Side-chain replacements in a minibinder against segregation and condensation protein B

A surface that mixes nonpolar side chains, charges and exposed backbone poses a chemical problem: a binder must cover it without stranding polar groups away from water. Here the surface belonged to segregation and condensation protein B from Tissierellales, and the binder was a helical protein of 75 residues. All structures and binding changes were computed predictions, not measurements.

Target sequence: MDERNLKSIIEGLLFAFGDPLEDKEISKVVNISVKDVNKYLQEMKVEFEEQNRGIRIIKINNSYQLSTRPEHYDFIKAVVISRNQRNLSNASLETLSIIAYKQPITKMEIDEIRGVKSDKSIETLMQRKLIREIGRLDRPGKPILYGTSDEFLKFFGIECIEDLPNIEELRKSGDKYDE

Starting binder: MSRAYLRRAREIEERRQARRDILRQAPSLSVAELAEILAGMRADAEEEEAVNPQFGEFSRAVIALLEYYREQRRR

Co-folded model of the target and the binder:
Amino acid sequence: MDERNLKSIIEGLLFAFGDPLEDKEISKVVNISVKDVNKYLQEMKVEFEEQNRGIRIIKINNSYQLSTRPEHYDFIKAVVISRNQRNLSNASLETLSIIAYKQPITKMEIDEIRGVKSDKSIETLMQRKLIREIGRLDRPGKPILYGTSDEFLKFFGIECIEDLPNIEELRKSGDKYDE
Amino acid sequence: MSRAYLRRAREIEERRQARRDILRQAPSLSVAELAEILAGMRADAEEEEAVNPQFGEFSRAVIALLEYYREQRRR
């Protein structure tokens, strides 16, 4: 199967799937190595940008997805209004930040860090799909462990959670003046 | 939708990209540099919300991540 036809098939897979599609899944379907899948998708990312297409390819962890271009956002928003009237409150954003840096984390641990109950903030973040249940702690009550989602990555425009600044790296670099 | 609104929305989206870049660069910034950037981002978020409340949401989310990061750094 020639390269042009493979890229056409891969584009169709991304379009039909809608959600982020893992490089391993693409590799299995089109019967080429994961290395070659990633090579073709990187080439396609450049090609889509150079052609000034309305659609671009984004990478989320080891997955790929079709997305609109950021510079078209105001036009897209004007037609497809997801003007959710529920803005993320400061409380929700505080909770989101704690989960992003401390995940996996329970509600009780979040409440301890915040000093207040986080039930509504967690509910809002779950409804916005910015956080997800990633497991349960092996303790009485089996409390939920929360973490960030693929939607969190898309919201911030980062490819993986490790793109967030790492607190451990900051401590190692040692800023003499912290003020 | 007016031309002023559409131009403003595009400017805000460009700021969003710059903020994504700041997330990656934060470890290389001094405490003073980060504080200055955060102050600017707060002012921008207020301006964005004046146009449309949802426009400032991204900026406030980035601010929250960076504030938590900075607070942990200072401990």

Round 1 applied E13R+A64L to the starting binder. Glu13 in helix 1 lay against target Pro70, while Ala64 in helix 3 touched target Leu93 and made a backbone hydrogen bond to Ser97. The variant was predicted to underperform the start by far. It had no reliable pose, so crowding by the larger leucine was only one possible cause.

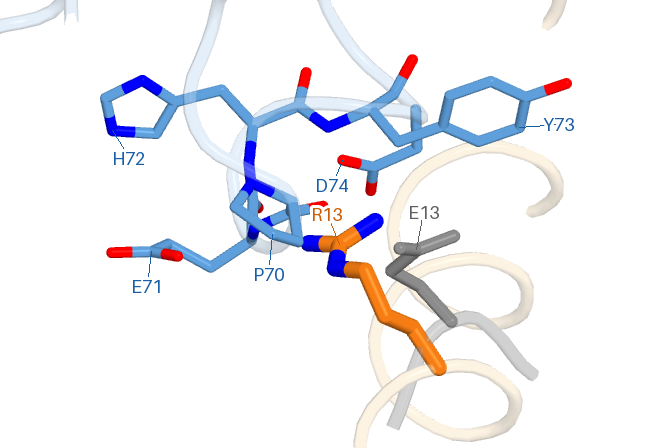
E13R near target Pro70, Glu71 and His72, with the old side chain gray, the new one orange and target residues blue. Dashes in these pictures mark polar contacts in a single prediction; the text counts only contacts that most of the models share.

Round 2 tried R3D+R20H. Binder Arg3 had no lasting contact, while Arg20 lay on target Phe156 and Gly157, hydrogen bonding to the Phe156 backbone. The pair seemed to help predicted binding and became the running best. Asp3 stayed free, His20 and binder Arg16 met target Glu71, and binder Phe55 reached target Phe75. This added packing may have supplied the gain.

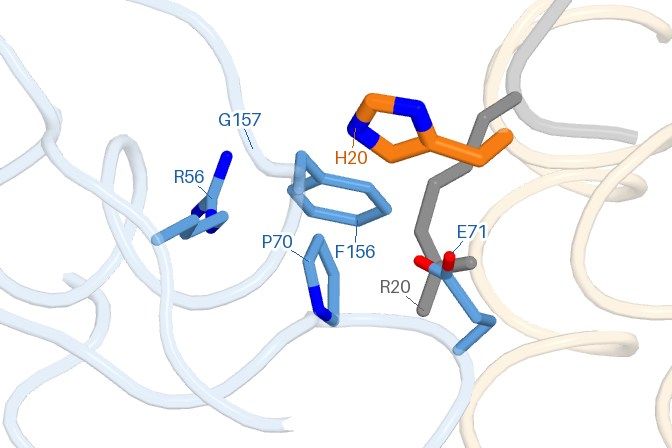
R20H with target Glu71, Phe156 and Gly157.

Round 3 introduced F58N+A61M. Both original residues rested on target Phe155 and Phe156, with Phe58 also reaching target Pro70 and Glu71. The change was predicted to be strongly affinity-reducing. No dependable complex emerged, plausibly because asparagine covered the aromatic pair poorly or methionine overfilled the space beside it.

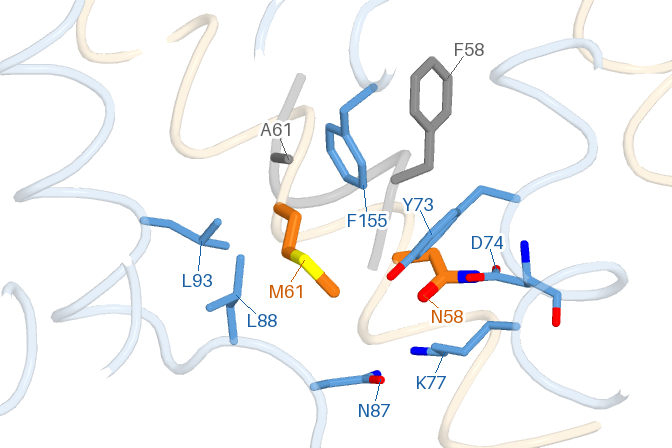
F58N+A61M with target Leu88, Leu93 and Phe155.

Round 4 tested Q17L+Y69V. Binder Gln17 grazed target Asn52 and Glu71, and Tyr69 covered target Pro165 and Ile167. This was a weaker predicted hit than the running best. The binder shifted and lost its new Arg16 and Phe55 contacts, Leu17 found no partner, and Val69 met target Tyr101. Valine probably lacked the reach of the ring.

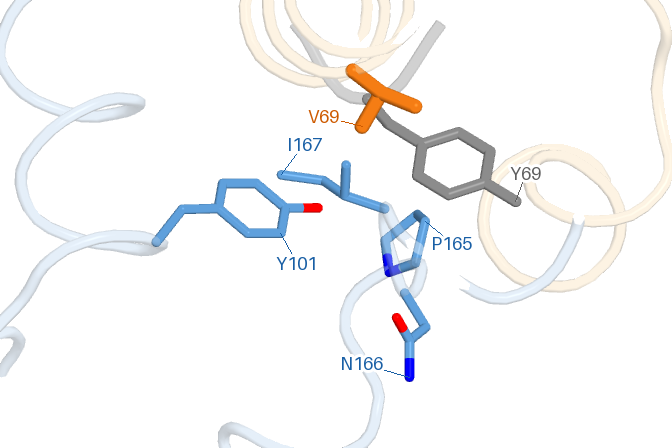
Y69V with target Tyr101, Pro165 and Ile167.

Round 5 made H20R+R24L, where His20 touched target Glu71 and binder Arg24 had no stable partner. The computed verdict was beneficial, and both replacements were carried forward. The restored Arg20 formed a salt bridge with target Glu71, though near the like charge of target Arg56. Leu24 settled on target Ile158 and Asp163, and binder Leu23 on target Leu164. Since position 20 had merely reverted, the new nonpolar packing was the likelier cause.

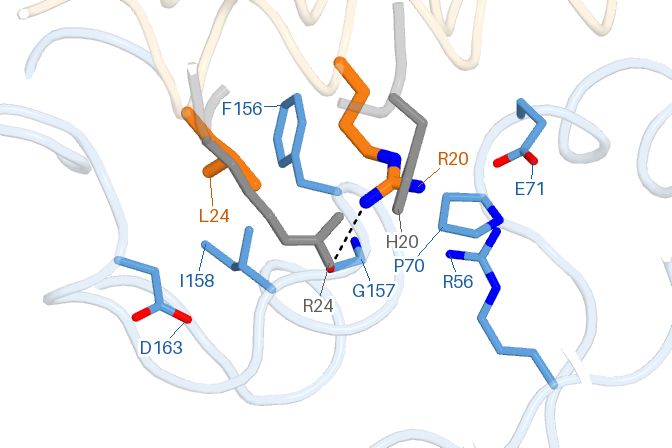
H20R+R24L with target Arg56, Glu71, Ile158 and Asp163.

Round 6 examined A9V+R16Q. Binder Ala9 touched target Phe75, and Arg16 held a salt bridge to target Asp74 and a hydrogen bond to the target Glu71 backbone. The modelled interface was worse than that of the running best. Val9 only brushed Asp74 and Gln16 lost steady contact, suggesting that the charge pair mattered in this pose.

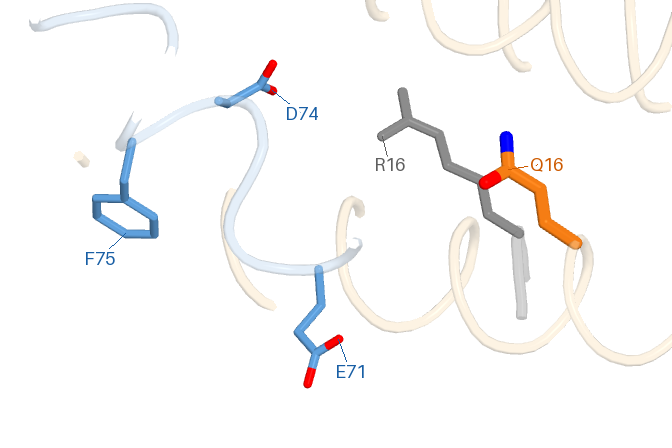
R16Q with target Glu71, Asp74 and Phe75.

Round 7 tried F55E+Y69N. Binder Phe55 lay on target Asp74 and Phe75, with a backbone hydrogen bond to Asn87, and Tyr69 covered target Pro165 and Leu170. The variant greatly underperformed the running best in the prediction. The binder moved, Glu55 disengaged, and Asn69 met target Tyr101. Exchanging both rings for polar groups probably sacrificed buried surface.

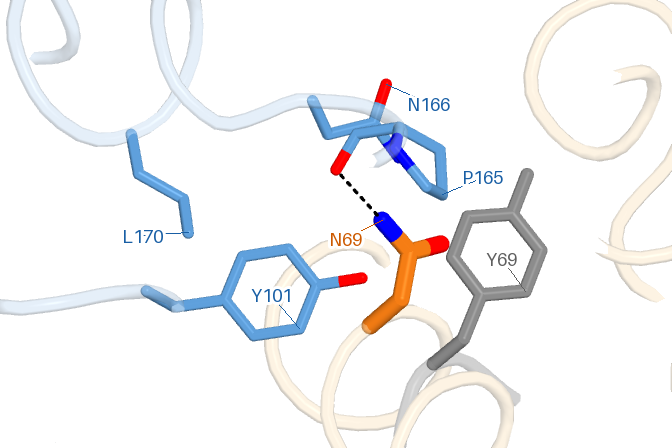
Y69N with target Tyr101, Pro165 and Leu170.

Round 8 combined R16K+Y69N, altering the arginine that held target Glu71 and Asp74 and the tyrosine on target Pro165 and Leu170. This seemed to hurt predicted binding badly. In a shifted pose, Lys16 kept no contact despite its charge, and Asn69 hydrogen bonded to the Pro165 backbone. That bond apparently could not replace the lost packing and salt bridge.

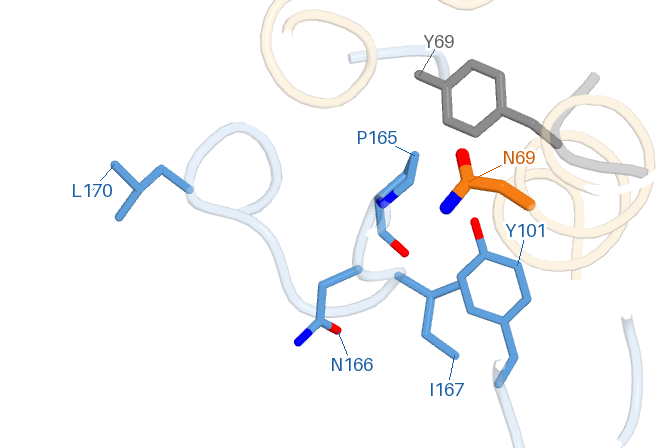
Y69N with target Pro165, Asn166 and Leu170.

Round 9 introduced A9L+R16K+L65A. Ala9 touched target Phe75, and Arg16 held target Glu71 and Asp74. Binder Leu65 sat among target Ser97, Tyr101 and Phe156, its backbone hydrogen bonding to the first two. The set was computed to be sharply affinity-reducing. The binder could not be placed reliably; a cavity at position 65 was a plausible contributor, but was not tested alone.

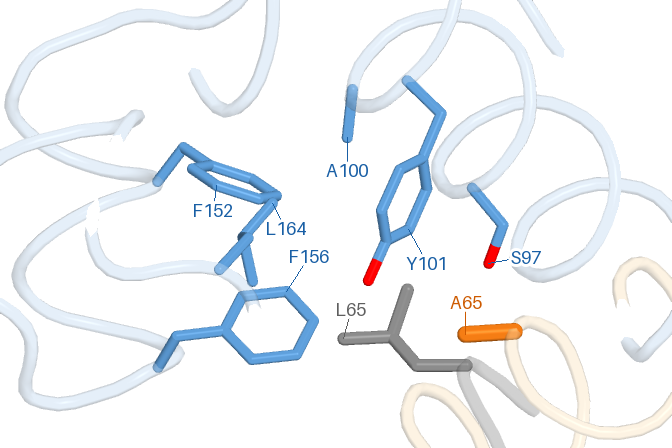
L65A with target Ser97, Tyr101 and Phe156.

Round 10 tested E13D+R60M+R73K. Binder Glu13 hydrogen bonded to target His72 near the like-charged Glu71, Arg60 grazed target Leu93, and binder Arg73 had no steady partner. The result was a far weaker predicted hit, without a credible pose. These modest contacts did not explain so large a loss.

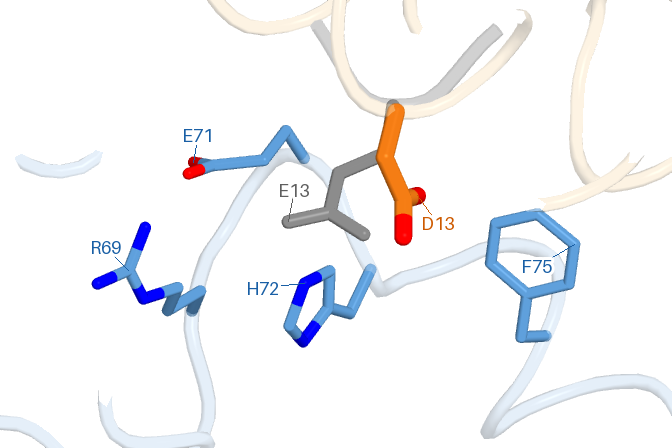
E13D with target Arg69, Glu71 and His72.

Round 11 made R16H+V62A+Q72Y. Arg16 held target Glu71 and Asp74, Val62 rested on target Phe156, and Gln72 skimmed target Lys102. The computed verdict was heavily detrimental. Tyr72 gained target Ile167 and Arg171, but the pose shifted, His16 disengaged, Ala62 scarcely reached Phe156, and binder Phe58 left target Phe155. These losses probably outweighed the new contacts.

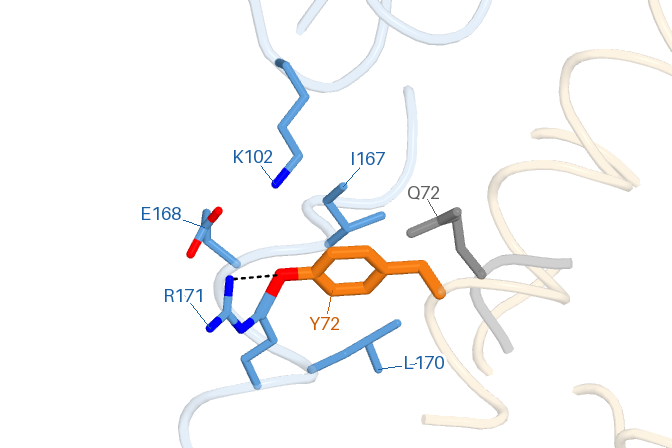
Q72Y with target Lys102, Ile167 and Arg171.

Round 12 examined A9V+S59T+Q72E. In the binder, Ala9 touched target Phe75, Ser59 had no lasting contact, and Gln72 skimmed target Lys102. The modelled interface was better, making this the running best. Val9 and Thr59 had no steady partners, whereas Glu72 lay on target Ile167 and formed a salt bridge with target Arg171. That pairing was the likeliest benefit, although the pose also moved, bringing binder Leu6 onto Phe75.

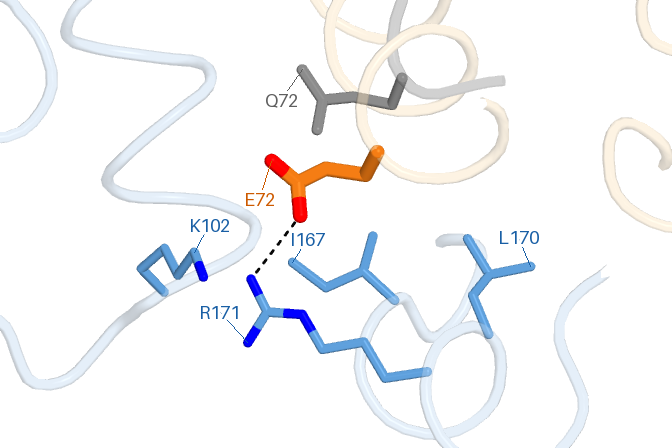
Q72E with target Lys102, Ile167 and Arg171.

Round 13 tried E13S+P27Y+F55W. Binder Glu13 and Phe55 by now lacked steady contacts, while Pro27 lay against target Pro165. The variant was predicted to underperform the running best severely, and no trustworthy pose was found. The larger rings may have disturbed the fit or the binder's own fold.

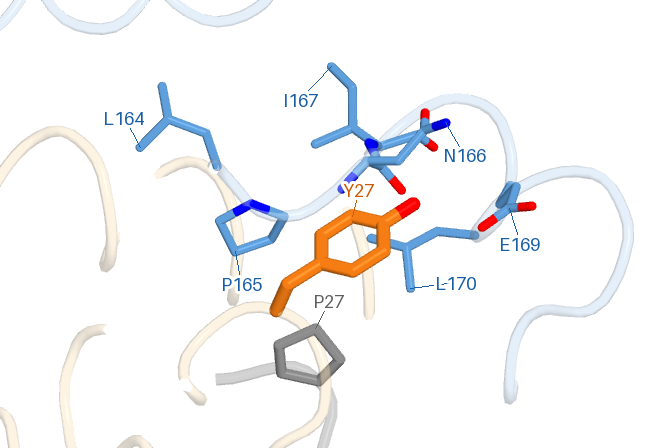
P27Y with target Leu164, Pro165 and Leu170.

Round 14 introduced R60F+R73Y. Arg60 brushed target Leu93, and Arg73 now rested on target Leu170. The pair seemed to hurt predicted binding greatly. With no reliable complex, the cause remained unclear, though flexible, charged side chains may have suited these edge positions better than rings.

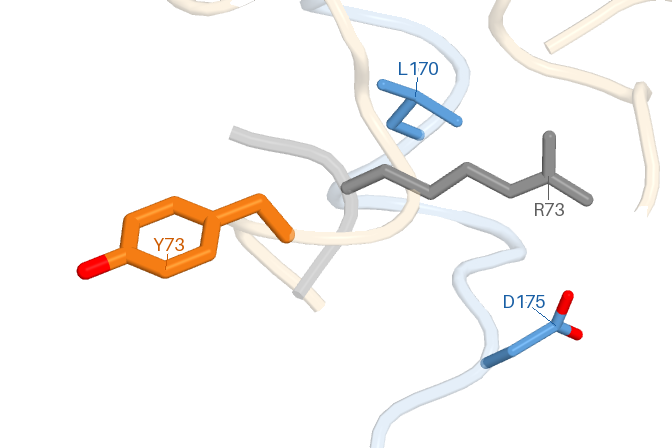
R73Y with target Leu170 and Asp175.

Round 15 tested L65A+Y69L. Leu65 contacted target Ser97, Tyr101 and Phe156, and Tyr69 covered target Pro165, Ile167 and Leu170. The change was predicted to be strongly affinity-reducing. Ala65 had only a backbone hydrogen bond to Ser97, Leu69 traded Ile167 for Tyr101, and binder Val62 lost Phe156. Because Leu69 still packed, the space emptied at position 65 seemed the greater problem.

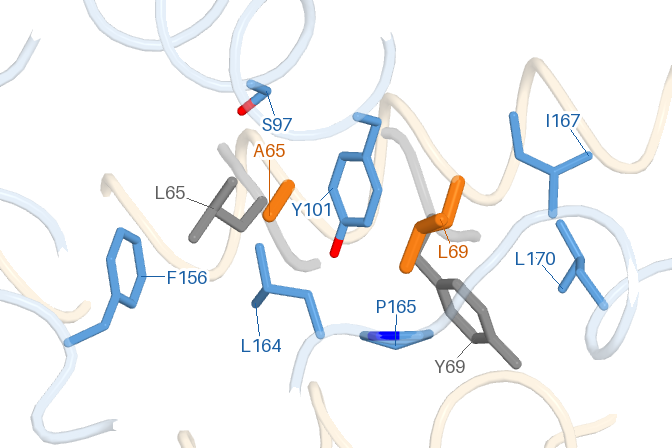
L65A+Y69L with target Ser97, Tyr101, Phe156 and Pro165.

Round 16 made N52D+F58A+R75M. The binder's loop residue Asn52 had no stable partner, Phe58 covered target Phe155 and Phe156, and terminal Arg75 sat near the like charge of target Arg171. This was a much weaker predicted hit and could not be placed with confidence. As in round 3, losing the Phe58 ring was a likely cause.

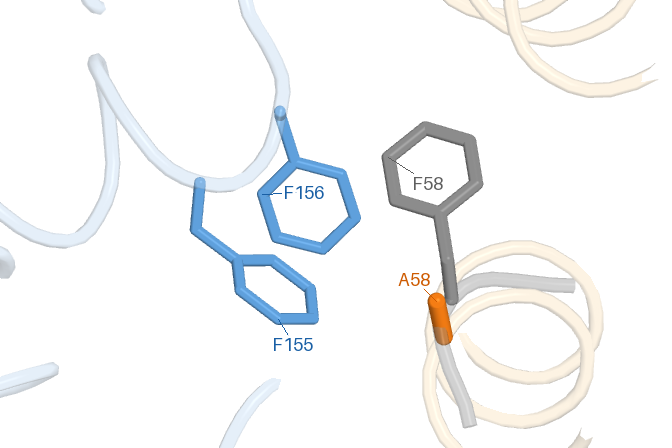
F58A with target Phe155 and Phe156.

Round 17 examined Q54M+E72Q. Gln54 hydrogen bonded to the backbone of target Asn84, and Glu72 touched target Ile167 and paired with Arg171. The computed verdict was detrimental. In a shifted pose, Met54 met target Lys77 and Ala78, while Gln72 kept Ile167 but exchanged the salt bridge for a backbone hydrogen bond. This supported a role for the negative charge without isolating it.

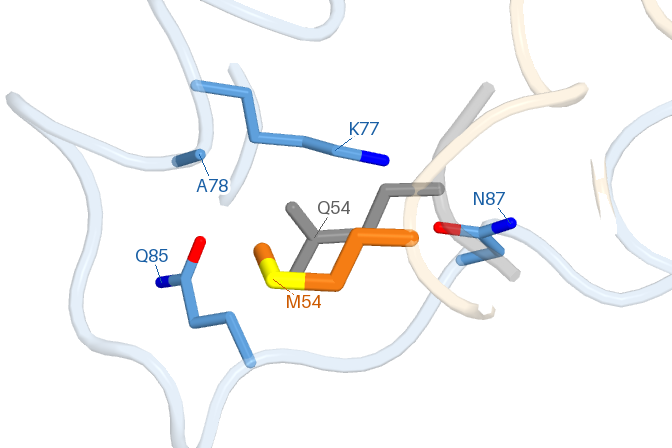
Q54M with target Lys77, Ala78 and Gln85.

Round 18 tried L6M+A64Y. Leu6 lay on target Phe75, and Ala64 sat against target Leu93 with its backbone bonded to Ser97. The modelled interface was worse than that of the running best. Met6 lost contact, and Tyr64 reached target Asn90, Leu93 and Glu94, hydrogen bonding to Asn90 instead of Ser97. Together with round 1, this hinted that a small residue let helix 3 sit better.

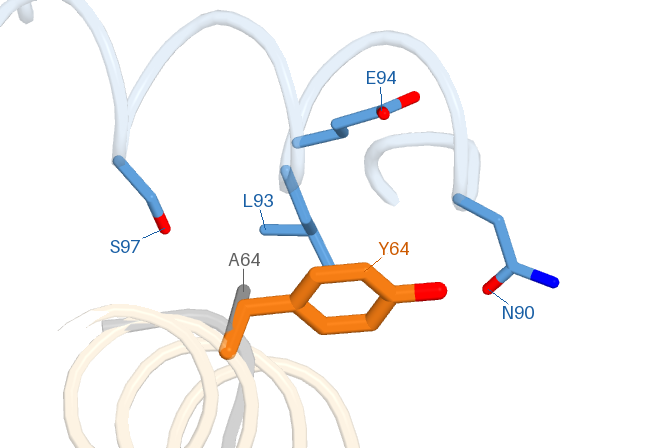
A64Y with target Asn90, Leu93, Glu94 and Ser97.

The best design overall came from round 12 and carried R3D+A9V+R24L+S59T+Q72E. It was predicted to bind far better than the start, with a confidently modelled interface.

Final binder: MSDAYLRRVREIEERRQARRDILLQAPSLSVAELAEILAGMRADAEEEEAVNPQFGEFTRAVIALLEYYREERRR

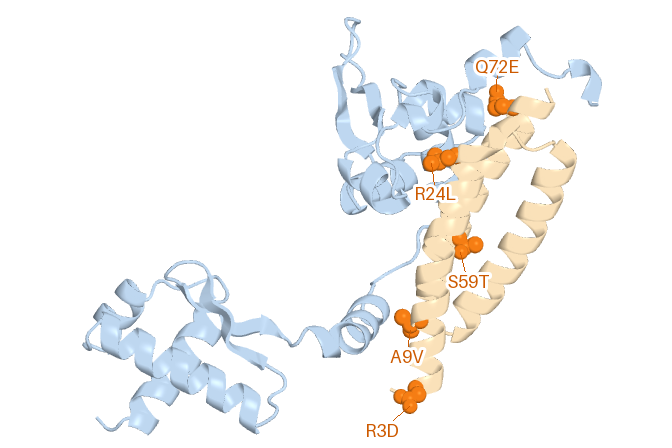
The final complex, with the target pale blue, the binder pale orange and side chains differing from the start as orange spheres.

The predictions favored a nonpolar face on binder helix 3: aromatic Phe58 with compact Ala61 and Val62 over the target's Phe155 and Phe156 patch, small Ala64 beside target Leu93, bulky Leu65 and Tyr68 against target Ser97 and Tyr101, and the Tyr69 ring across target Pro165, Ile167 and Leu170. Helix 1 extended this face with Leu23, Leu24 and Pro27 on target Leu164, Ile158 and Pro165, respectively. Around it, the favored design paired binder Glu57 and Glu72 with target Arg128 and Arg171, and used binder Arg20 and Gln54 to hydrogen bond to the target backbone.

The predictions disfavored variants that shrank binder positions 58, 62, 65 or 69, enlarged 27, 61 or 64, or replaced Glu13, Arg16, Phe55, Arg60 or Arg73, although several of these last residues lacked steady contacts in the final complex. Because replacements always came in groups, each preference for a single position remained an inference.